The binder in this design run covers a mixed surface on SecB, a preprotein translocase subunit from Streptococcus: an exposed beta strand, the loops around it, and neighboring stretches of helix. It is a 67-residue minibinder whose first strand lies alongside the target's, joined by backbone hydrogen bonds. Every structure here is computed, and every effect on binding is a model's judgment of the interface, not a measurement.

Target sequence: MKLIKSIESISPIELVFDLNKLDEKLLPNTEVEIKISITVEELKQDDQGNFRAIVAFLLRVGDEDENLFKLSYQIDFTSLNENFNLKDKEYNFALFEIVEPFVRYRLNELLSQTKFASLEIPYRFWEIVGGDSEV

Starting binder: EEEEEVELLYDAGGSIFEFLIRFRIEEEDGVYRFRIDRIAVVERDEDGEILAVIVLNEDDYFKIEIV

In silico complex, binder last:
Amino acid sequence: MKLIKSIESISPIELVFDLNKLDEKLLPNTEVEIKISITVEELKQDDQGNFRAIVAFLLRVGDEDENLFKLSYQIDFTSLNENFNLKDKEYNFALFEIVEPFVRYRLNELLSQTKFASLEIPYRFWEIVGGDSEV
Amino acid sequence: EEEEEVELLYDAGGSIFEFLIRFRIEEEDGVYRFRIDRIAVVERDEDGEILAVIVLNEDDYFKIEIV
């Protein structure tokens, strides 16, 4: 459950948004696919055992490579486990849940300026693919 | 600098977790309506290969309206 001992800081390090391009995709009788991604882009540990992660949240449309929205956070933290292992989904999810409130607030604020004002991202959607516990 | 970072070179291109929503835009009398075709959550590895796909029930998510 809890894999992070303490959070020393949470810092935004990158914000990109061009939600007007999202509105430009609203053409009658067309199909639009919105892709919303979250990932840990970087994880480092210093010689005292302190960790630094960069978590990125991205929004894209269709097959386009351009991120219409990107929000990246740097998290400086200590771990309950000496081996913070991103190959285990739980370690990814622990970091994602730290940034989720910040990302949700910012995304909702920006989407309210578009025709997607009622778009809601599922709470902790990444856990759906991690769940093999509830059949 | 951050020389100890070499110890940590996890392949930090870990999995990517995506929420996908595909919808069709329909227009009638100047009113746009959004019909959801598919909602899914996808896990990909750092090379873009799909590790998992879970298709979701549309009733659990919003309907988009043009305001």
């Amino acid at each position: 459950m809890k894999l992070i001992k303490s959070i020393e800081s949470i810092s935004p390090i990158e914000l990109v948004f061009d939600l007007n391009k999202l509105d430009e995709k609203l053409l009658p009788n067309t199909e639009v696919e919105i892709k919303i991604s979250i990932t840990v882009e970087e994880l480092k540990q210093d010689d005292q055992g302190n960790f630094r992660a960069i978590v990125a949240f991205l929004l894209r449309v269709g097959d386009e490579d351009e991120n219409l929205f990107k929000l990246s956070y740097q998290i400086d933290f200590t771990s309950l486990n000496e081996n913070f292992n991103l190959k285990d989904k739980e370690y990814n999810f622990a970091l994602f849940e730290i940034v989720e409130p910040f990302v949700r607030y910012r995304l909702n604020e920006l989407l309210s300026q578009t025709k997607f004002a009622s778009l809601e991202i599922p709470y902790r959607f990444w856990e759906i693919v991690g769940g093999d516990s509830e059949v | 600098e951050e020389e100890e970072e070499v110890e940590l070179l996890y392949d930090a291109g870990g999995s990517i977790f995506e929420f996908l929503i595909r919808f069709r835009i329909e227009e009638e009398d100047g009113v746009y309506r959004f019909r959801i075709d598919r909602i899914a959550v996808v896990e990909r590895d750092e090379d873009g290969e799909i590790l998992a796909v879970i298709v979701l029930n549309e009733d659990d998510y919003f309907k988009i309206e043009i305001v």

Each round makes replacements in the binder and compares the result with the current lead, initially the starting design.

Problem: Round 1 is Leu8Ala + Phe19Ile + Ile21Val + Glu65Thr. Leu8 rests against the target's Lys44 and Gln45, and Glu65 has no steady partner. On the first strand, Phe19 meets the target's Ile36, Pro122 and Phe125, while Ile21 pairs its backbone with Ile34. What do smaller side chains do?

Solution: Predicted affinity is essentially unchanged, and the current lead stays. Ile19 keeps the same partners and Val21 the same backbone pairing, suggesting that position 19 needs no aromatic ring.

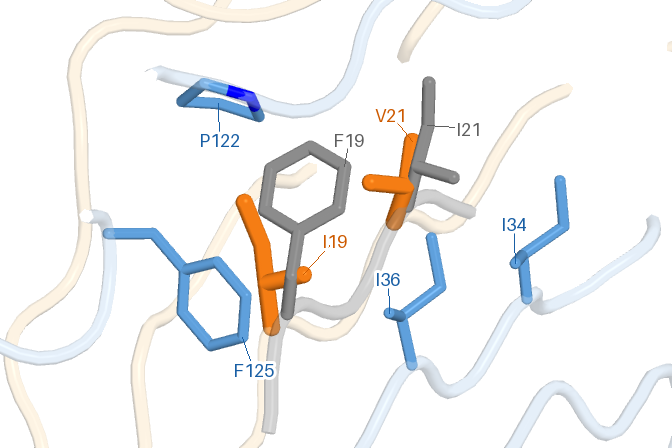
Phe19Ile and Ile21Val near the target's Ile34, Ile36, Pro122 and Phe125, with old side chains gray, new ones orange and target residues blue. The close-ups each come from a single predicted structure, whose polar contacts are dashed; the description keeps to bonds found in a majority of the models.

Problem: Round 2 tries Ser15Phe + Phe19Trp. Ser15, in the loop before the first strand, makes a backbone hydrogen bond to the target's Thr39, and Phe19 occupies the hydrophobic patch around Ile36. How do larger rings fare?

Solution: The calculation strongly disfavors them, and the model cannot place the binder reliably. Crowding at either position is plausible, but there are no dependable contacts to check.

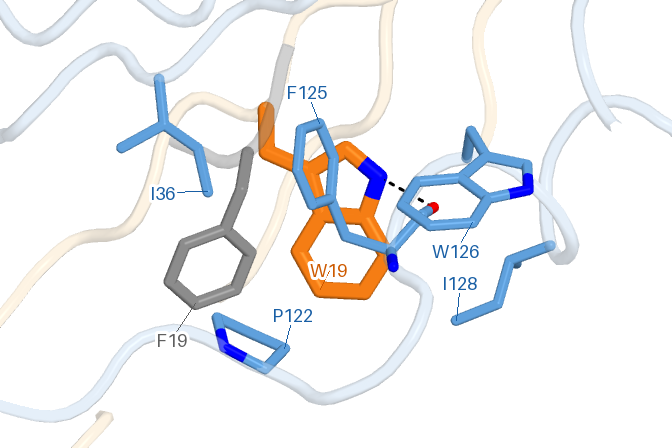
Phe19Trp with the target's Ile36, Pro122 and Phe125.

Problem: Arg22 lies against the target's Glu33, and Phe23 against Val32, Ile34 and Phe116. Val41, on the second strand, touches the target's Ile128 and Val129, and Leu56 grazes Ile128. What follows from Arg22Trp + Phe23His + Val41Glu + Leu56Gln in round 3?

Solution: Predicted affinity decreases sharply, with no trustworthy binding arrangement. Putting polar groups against several hydrophobic target residues is a likely cause, though no single replacement can be blamed.

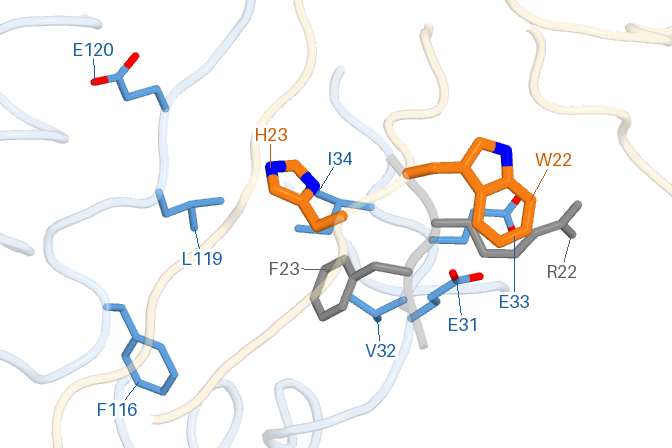
Phe23His and Arg22Trp beside the target's Val32, Glu33, Ile34 and Phe116.

Problem: Round 4 combines Phe17Tyr + Phe19Gln + Glu43Asp. Phe17 nestles among the target's Asn92, Phe93, Phe96, Trp126 and Val129, Phe19 covers Ile36, and Glu43 forms a salt bridge with Lys89. How does the interface respond?

Solution: The set is heavily disfavored by the calculation, and the binder's position becomes uncertain. Gln19 may bring an unsatisfied amide into a hydrophobic patch, and the shorter Asp43 may struggle to reach the target's lysine.

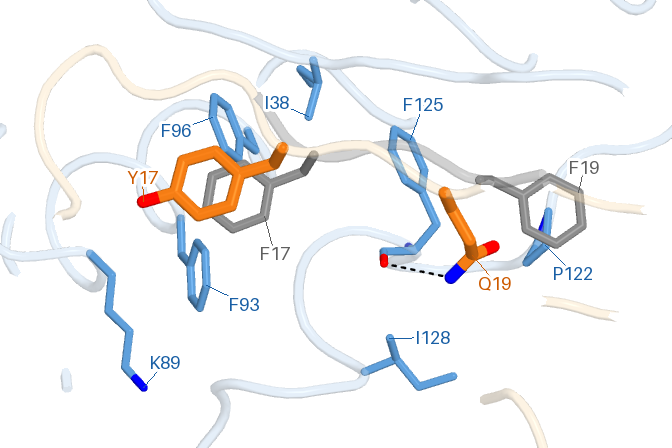
Phe17Tyr and Phe19Gln among the target's Phe93, Phe96, Pro122 and Phe125.

Problem: Round 5 makes Glu46Lys + Val67Gln, at loop positions with no steady contact with the target. Does the prediction move?

Solution: Predicted affinity increases, and this becomes the current lead. Neither new residue settles on the target. Elsewhere, the binder's Gly14 gains a backbone hydrogen bond to the target's Thr39, and its Glu4 no longer sits near the like-charged Asp46. Any effect of the replacements appears indirect.

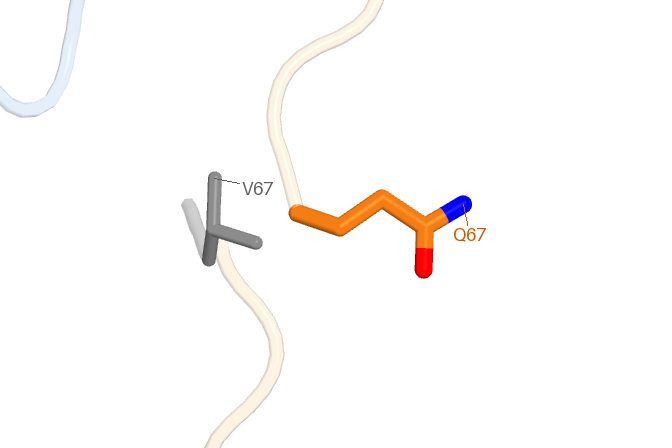
Val67Gln, with no target residue close enough to draw.

Problem: Round 6 tests Leu20Pro + Arg24Leu + Ile25Asn + Tyr32Lys. Leu20 leans on the target's Lys35, and Arg24 brushes Thr30 and Glu31. Ile25 touches the target's Leu26, Leu27, Pro28 and Val32 and pairs with its backbone, while Tyr32 also meets Pro28. What happens at this end of the strand?

Solution: There is a large decrease in predicted affinity. Leu24 reaches the target's Glu31, but Pro20 and Asn25 make only glancing contact, Lys32 has no steady partner, and the backbone pairing at position 25 disappears. Proline, lacking an amide hydrogen, probably also disturbs the strand.

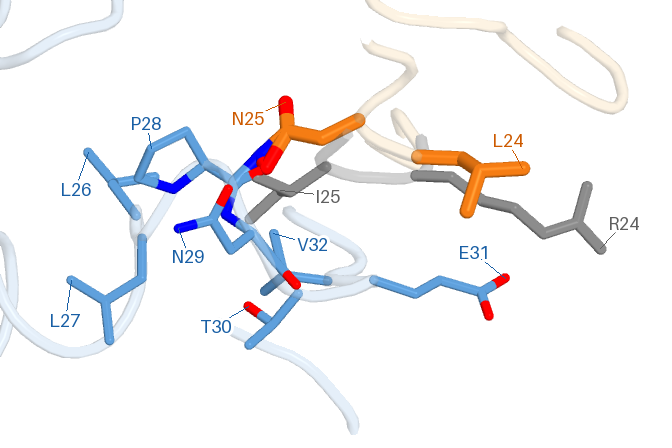
Ile25Asn and Arg24Leu along the target's Leu26 to Val32.

Problem: Ile54, on the third strand, contacts the target's Ile128 and Val129, while Glu65 in the binder's helix has no regular partner. What does round 7's Ile54Val + Glu65Ser do?

Solution: The calculation has no real preference, so the current lead stands. Val54 reaches both of the same partners, and Ser65 only skims the target's Glu120 and Pro122. The extra carbon of isoleucine seems dispensable here.

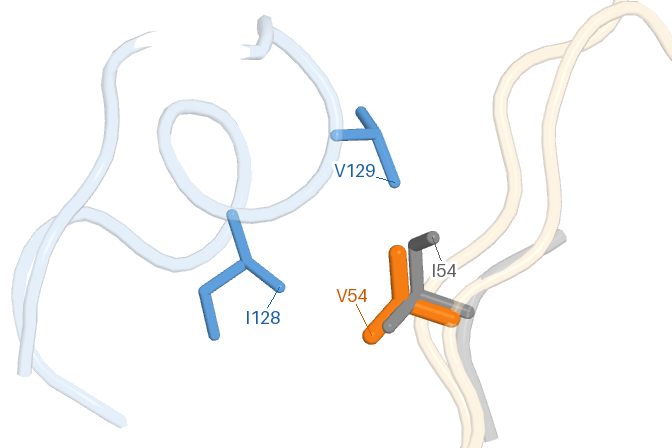
Ile54Val against the target's Ile128 and Val129.

Problem: Round 8 alters the N-terminal loop with Glu7Val + Leu8Trp + Leu9Tyr. Glu7 forms a salt bridge with the target's Arg52, Leu8 pairs its backbone with Gln45, and Leu9 lightly touches Glu42 through Lys44. What is the effect?

Solution: Predicted affinity holds level, and nothing is carried forward. Trp8 and Tyr9 spread over the target's Gln45, Asp46 and their neighbors, but the salt bridge is gone. These changes may cancel, or this polar surface may offer rings little reward.

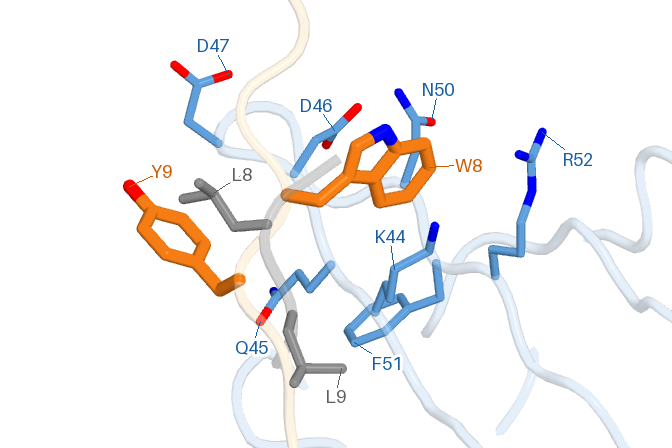
Leu9Tyr and Leu8Trp near the target's Lys44, Gln45, Asp46 and Arg52.

Problem: Round 9 is Ser15Arg + Glu18Leu. Ser15 bonds through its backbone to the target's Thr39, while Glu18 hydrogen bonds to Ser37 and forms a salt bridge with Arg60. How does the shift in charge play out?

Solution: Predicted affinity decreases steeply. Arg15 adds hydrogen bonds to the target's Lys87 and Asn92 but sits beside the positive Lys89. Leu18 touches the target's Lys35 and Ser37 without either of glutamate's polar interactions. Both repulsion and the lost salt bridge could contribute.

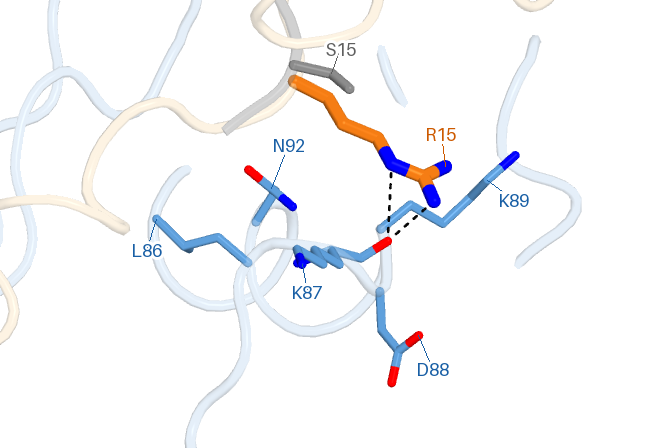
Ser15Arg beside the target's Lys87, Lys89 and Asn92.

Problem: Round 10 brings together Leu8Ala + Phe17Tyr + Phe19Ile + Glu65Val. Leu8 pairs with the target's Gln45 backbone, Phe17 sits among Phe93, Phe96 and Trp126, Phe19 covers Ile36, Pro122 and Phe125, and Glu65 has no steady contact. How does this combination compare?

Solution: The calculation favors it, making it the current lead. Ala8 keeps the backbone pairing, Tyr17 and Ile19 hold their hydrophobic sites, and Val65 now rests on the target's Glu120. Since Leu8Ala and Phe19Ile were part of neutral round 1, Tyr17 or Val65 may supply the gain, though neither is isolated. Tyr17 also looks unlikely to explain round 4.

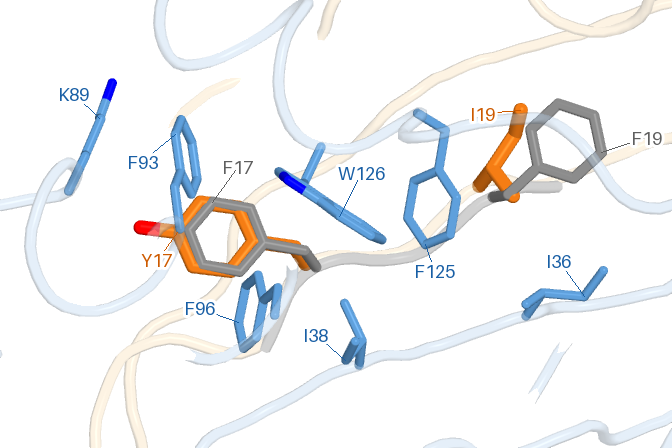
Phe17Tyr and Phe19Ile with the target's Ile36, Phe93, Phe96, Phe125 and Trp126.

Problem: Leu9 grazes the target, while Tyr10 contacts its Leu43, Phe51 and Phe84. Ile25 sits by the target's Leu26 to Pro28 and Val32, and Phe34 on the second strand covers Phe116, Ser118 and Leu119. What comes of Leu9Glu + Tyr10Ile + Ile25Phe + Phe34Asn in round 11?

Solution: Predicted affinity decreases. Glu9 has no steady partner, Ile10 loses the target's phenylalanines and its hydrogen bonds, and Phe25 exchanges Val32 for Lys115. Asn34 hydrogen bonds to the target's Ser118 but leaves Phe116 and Leu119. Lost hydrophobic contact is a reasonable explanation.

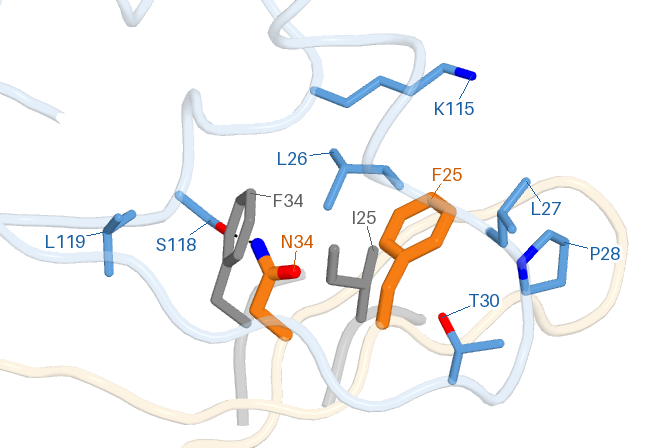
Ile25Phe and Phe34Asn near the target's Pro28, Lys115, Ser118 and Leu119.

Problem: Round 12 tries Gly14Ser + Glu18Tyr + Glu43Asn. Gly14 makes backbone hydrogen bonds with the target's Thr39 and Val40, and the glutamates form salt bridges with Arg60 and Lys89, respectively. How do neutral polar residues compare?

Solution: They are disfavored by the calculation. Tyr18 and Asn43 still touch the target, but both salt bridges vanish, and Ser14 gives up the backbone bonds for contact with the target's Leu86. Proximity alone apparently cannot replace these specific interactions.

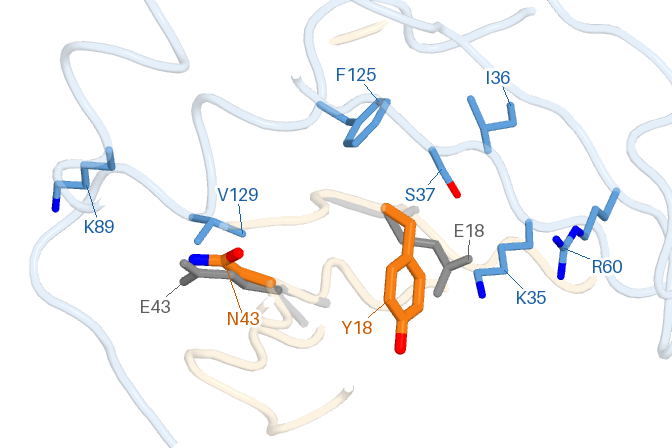
Glu18Tyr and Glu43Asn with the target's Ser37, Arg60, Lys89 and Val129.

Problem: Round 13 makes Gly13Leu + Ile19Gln + Ile54Val. Gly13 skims the target's Val40 to Glu42, Ile19 meets Ile36, Pro122 and Phe125, and Ile54 touches Ile128 and Val129. Which way does the prediction go?

Solution: Predicted affinity decreases greatly. Leu13 meets the target's Glu41 and Glu42, and Val54 keeps its partners. Gln19 retains backbone pairing but loses side-chain contact with the target's Ile36. As in round 4, a polar residue at position 19 is a suspect, though Leu13 may share responsibility.

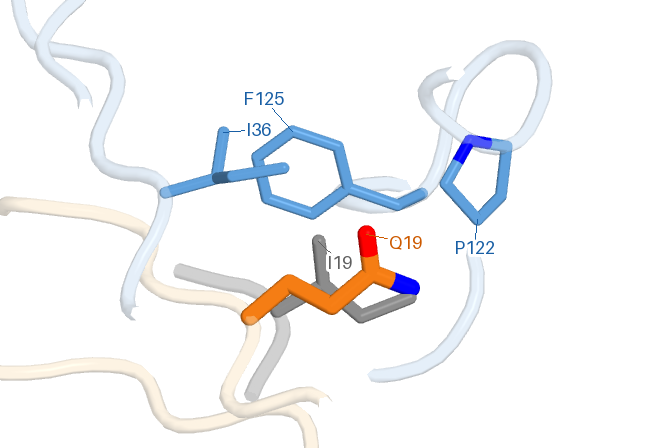
Ile19Gln facing the target's Ile36, Pro122 and Phe125.

Problem: Glu18 pairs with the target's Arg60, Phe23 lies on Val32, Ile34 and Leu119, Arg24 hydrogen bonds to the Asn29 backbone, and Arg33 brushes Ser118. What results from round 14's Glu18Lys + Phe23Met + Arg24Lys + Arg33Tyr?

Solution: The calculation disfavors this by a wide margin. Lys18 cannot form the salt bridge, Met23 loses side-chain contact with the target's Val32, Lys24 drops the hydrogen bond, and Tyr33 remains marginal. Every replacement of Glu18 has accompanied a decline, suggesting that its negative charge matters.

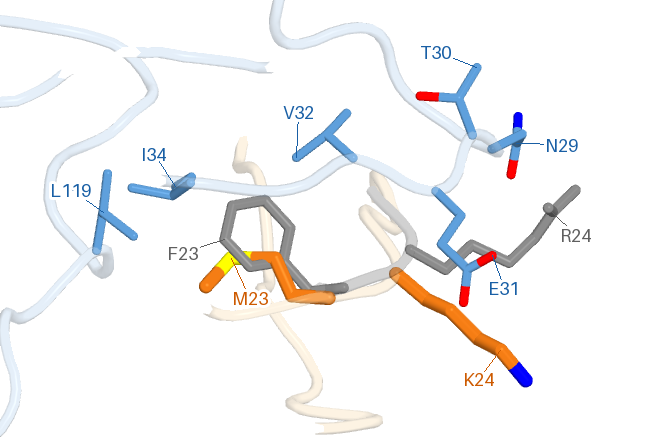
Phe23Met and Arg24Lys near the target's Asn29, Val32, Ile34 and Leu119.

Problem: Round 15 tests Val6Leu + Leu9Glu + Ile64Leu. Val6 and Leu9 lightly touch the target between Glu42 and Asp47. Ile64, in the binder's helix, contacts the target's Pro122 and Ile128 and pairs with the Tyr123 backbone. What changes?

Solution: Predicted affinity increases, giving a new current lead. Leu6 rests on the target's Asp46, Glu9 has no steady contact, and Leu64 keeps Pro122 and Ile128 but loses Tyr123. The binder's Tyr61 gains a hydrogen bond to the target's Glu120 backbone, and Val65 reaches Pro122. The helix may sit better, but those same gains appear in disfavored rounds, so the contacts leave the cause unclear.

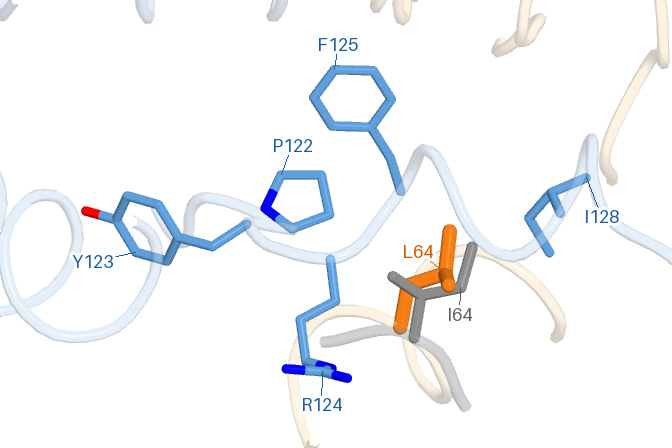
Ile64Leu beside the target's Pro122, Tyr123 and Ile128.

Problem: Round 16 combines Glu1Asp + Glu2Lys + Phe34Tyr + Lys46Leu. The terminal glutamates have no steady partners, Phe34 covers the target's Phe116, Ser118 and Leu119, and Lys46 grazes Glu41. How does the design fare?

Solution: Predicted affinity decreases. The terminus stays unengaged, Leu46 only brushes the target's Thr39, and Tyr34 retains just a faint contact with Phe116. The binder's Gly14 also loses its backbone bonds. Together with Asn34 earlier, this suggests that polar groups suit position 34 poorly.

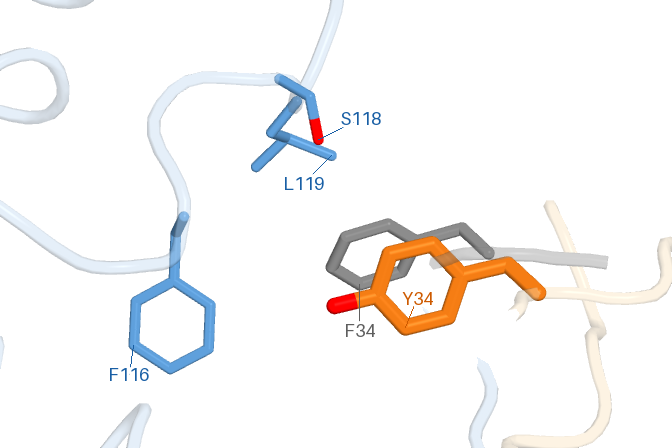
Phe34Tyr with the target's Phe116, Ser118 and Leu119.

Problem: Tyr10 lies against the target's Leu43 and Lys44, Gly13 skims Val40 to Glu42, and Ile21 contacts Ile34 and Pro122. What does Tyr10Phe + Gly13Leu + Ile21Val do in round 17?

Solution: The set is disfavored by the calculation. Phe10 loses steady contact, and Val21 keeps only its backbone pairing. Leu13 settles against the target, but neighboring Gly14 loses its hydrogen bonds. Since Val21 was tolerated in round 1, the loop replacements are the likelier cause.

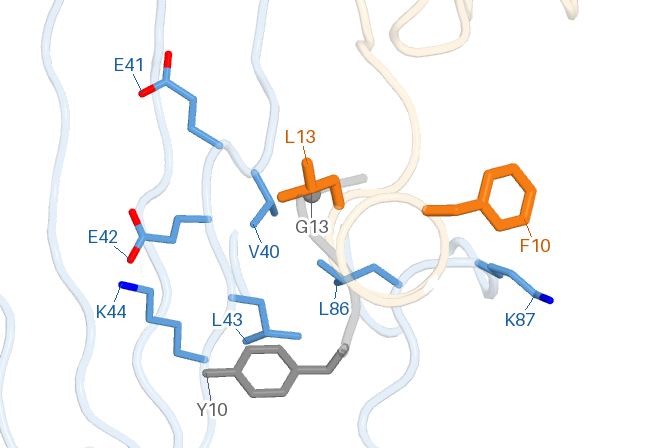
Gly13Leu and Tyr10Phe along the target's Val40 to Lys44.

The best design overall comes from round 15, with a confidently modelled interface and a large predicted improvement over the start. It carries Val6Leu + Leu8Ala + Leu9Glu + Phe17Tyr + Phe19Ile + Glu46Lys + Ile64Leu + Glu65Val + Val67Gln.

Final binder: EEEEELEAEYDAGGSIYEILIRFRIEEEDGVYRFRIDRIAVVERDKDGEILAVIVLNEDDYFKLVIQ

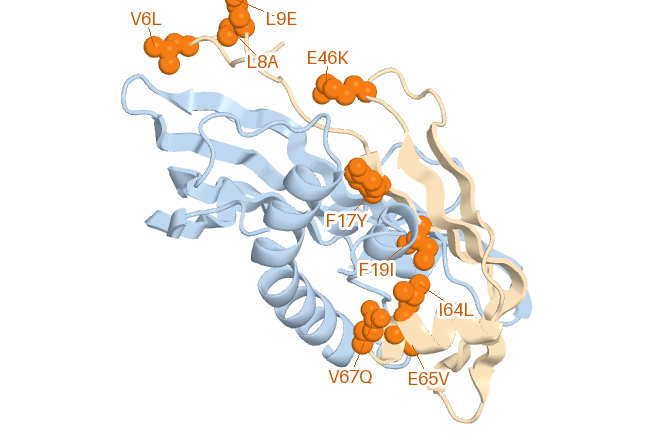
The final complex, with the target pale blue, the binder pale orange and side chains that differ from the start shown as orange spheres.

The predictions favor an unbroken binder strand paired with the target's backbone from Asn29 to Ile38, presenting a hydrophobic face. Binder position 17 takes Tyr or Phe among the target's Phe93, Phe96 and Trp126, and position 19 takes Ile or Phe against Ile36, Pro122 and Phe125. The binder's Phe23, Ile25 and Phe34 cover the target's Val32, Pro28 and Phe116 region, while aliphatic residues at binder positions 41, 54, 64 and 65 suit the surface around Pro122 and Ile128.

The calculation also favors keeping the binder's Glu18 and Glu43 opposite the target's Arg60 and Lys89, along with Tyr10, Gly13 and Gly14 in the loop. It disfavors designs with proline in the pairing strand, bulk at position 15, Trp or Gln at 19, or polar groups at 23, 25 and 34. Because replacements always came in groups, these single-position preferences remain inferences.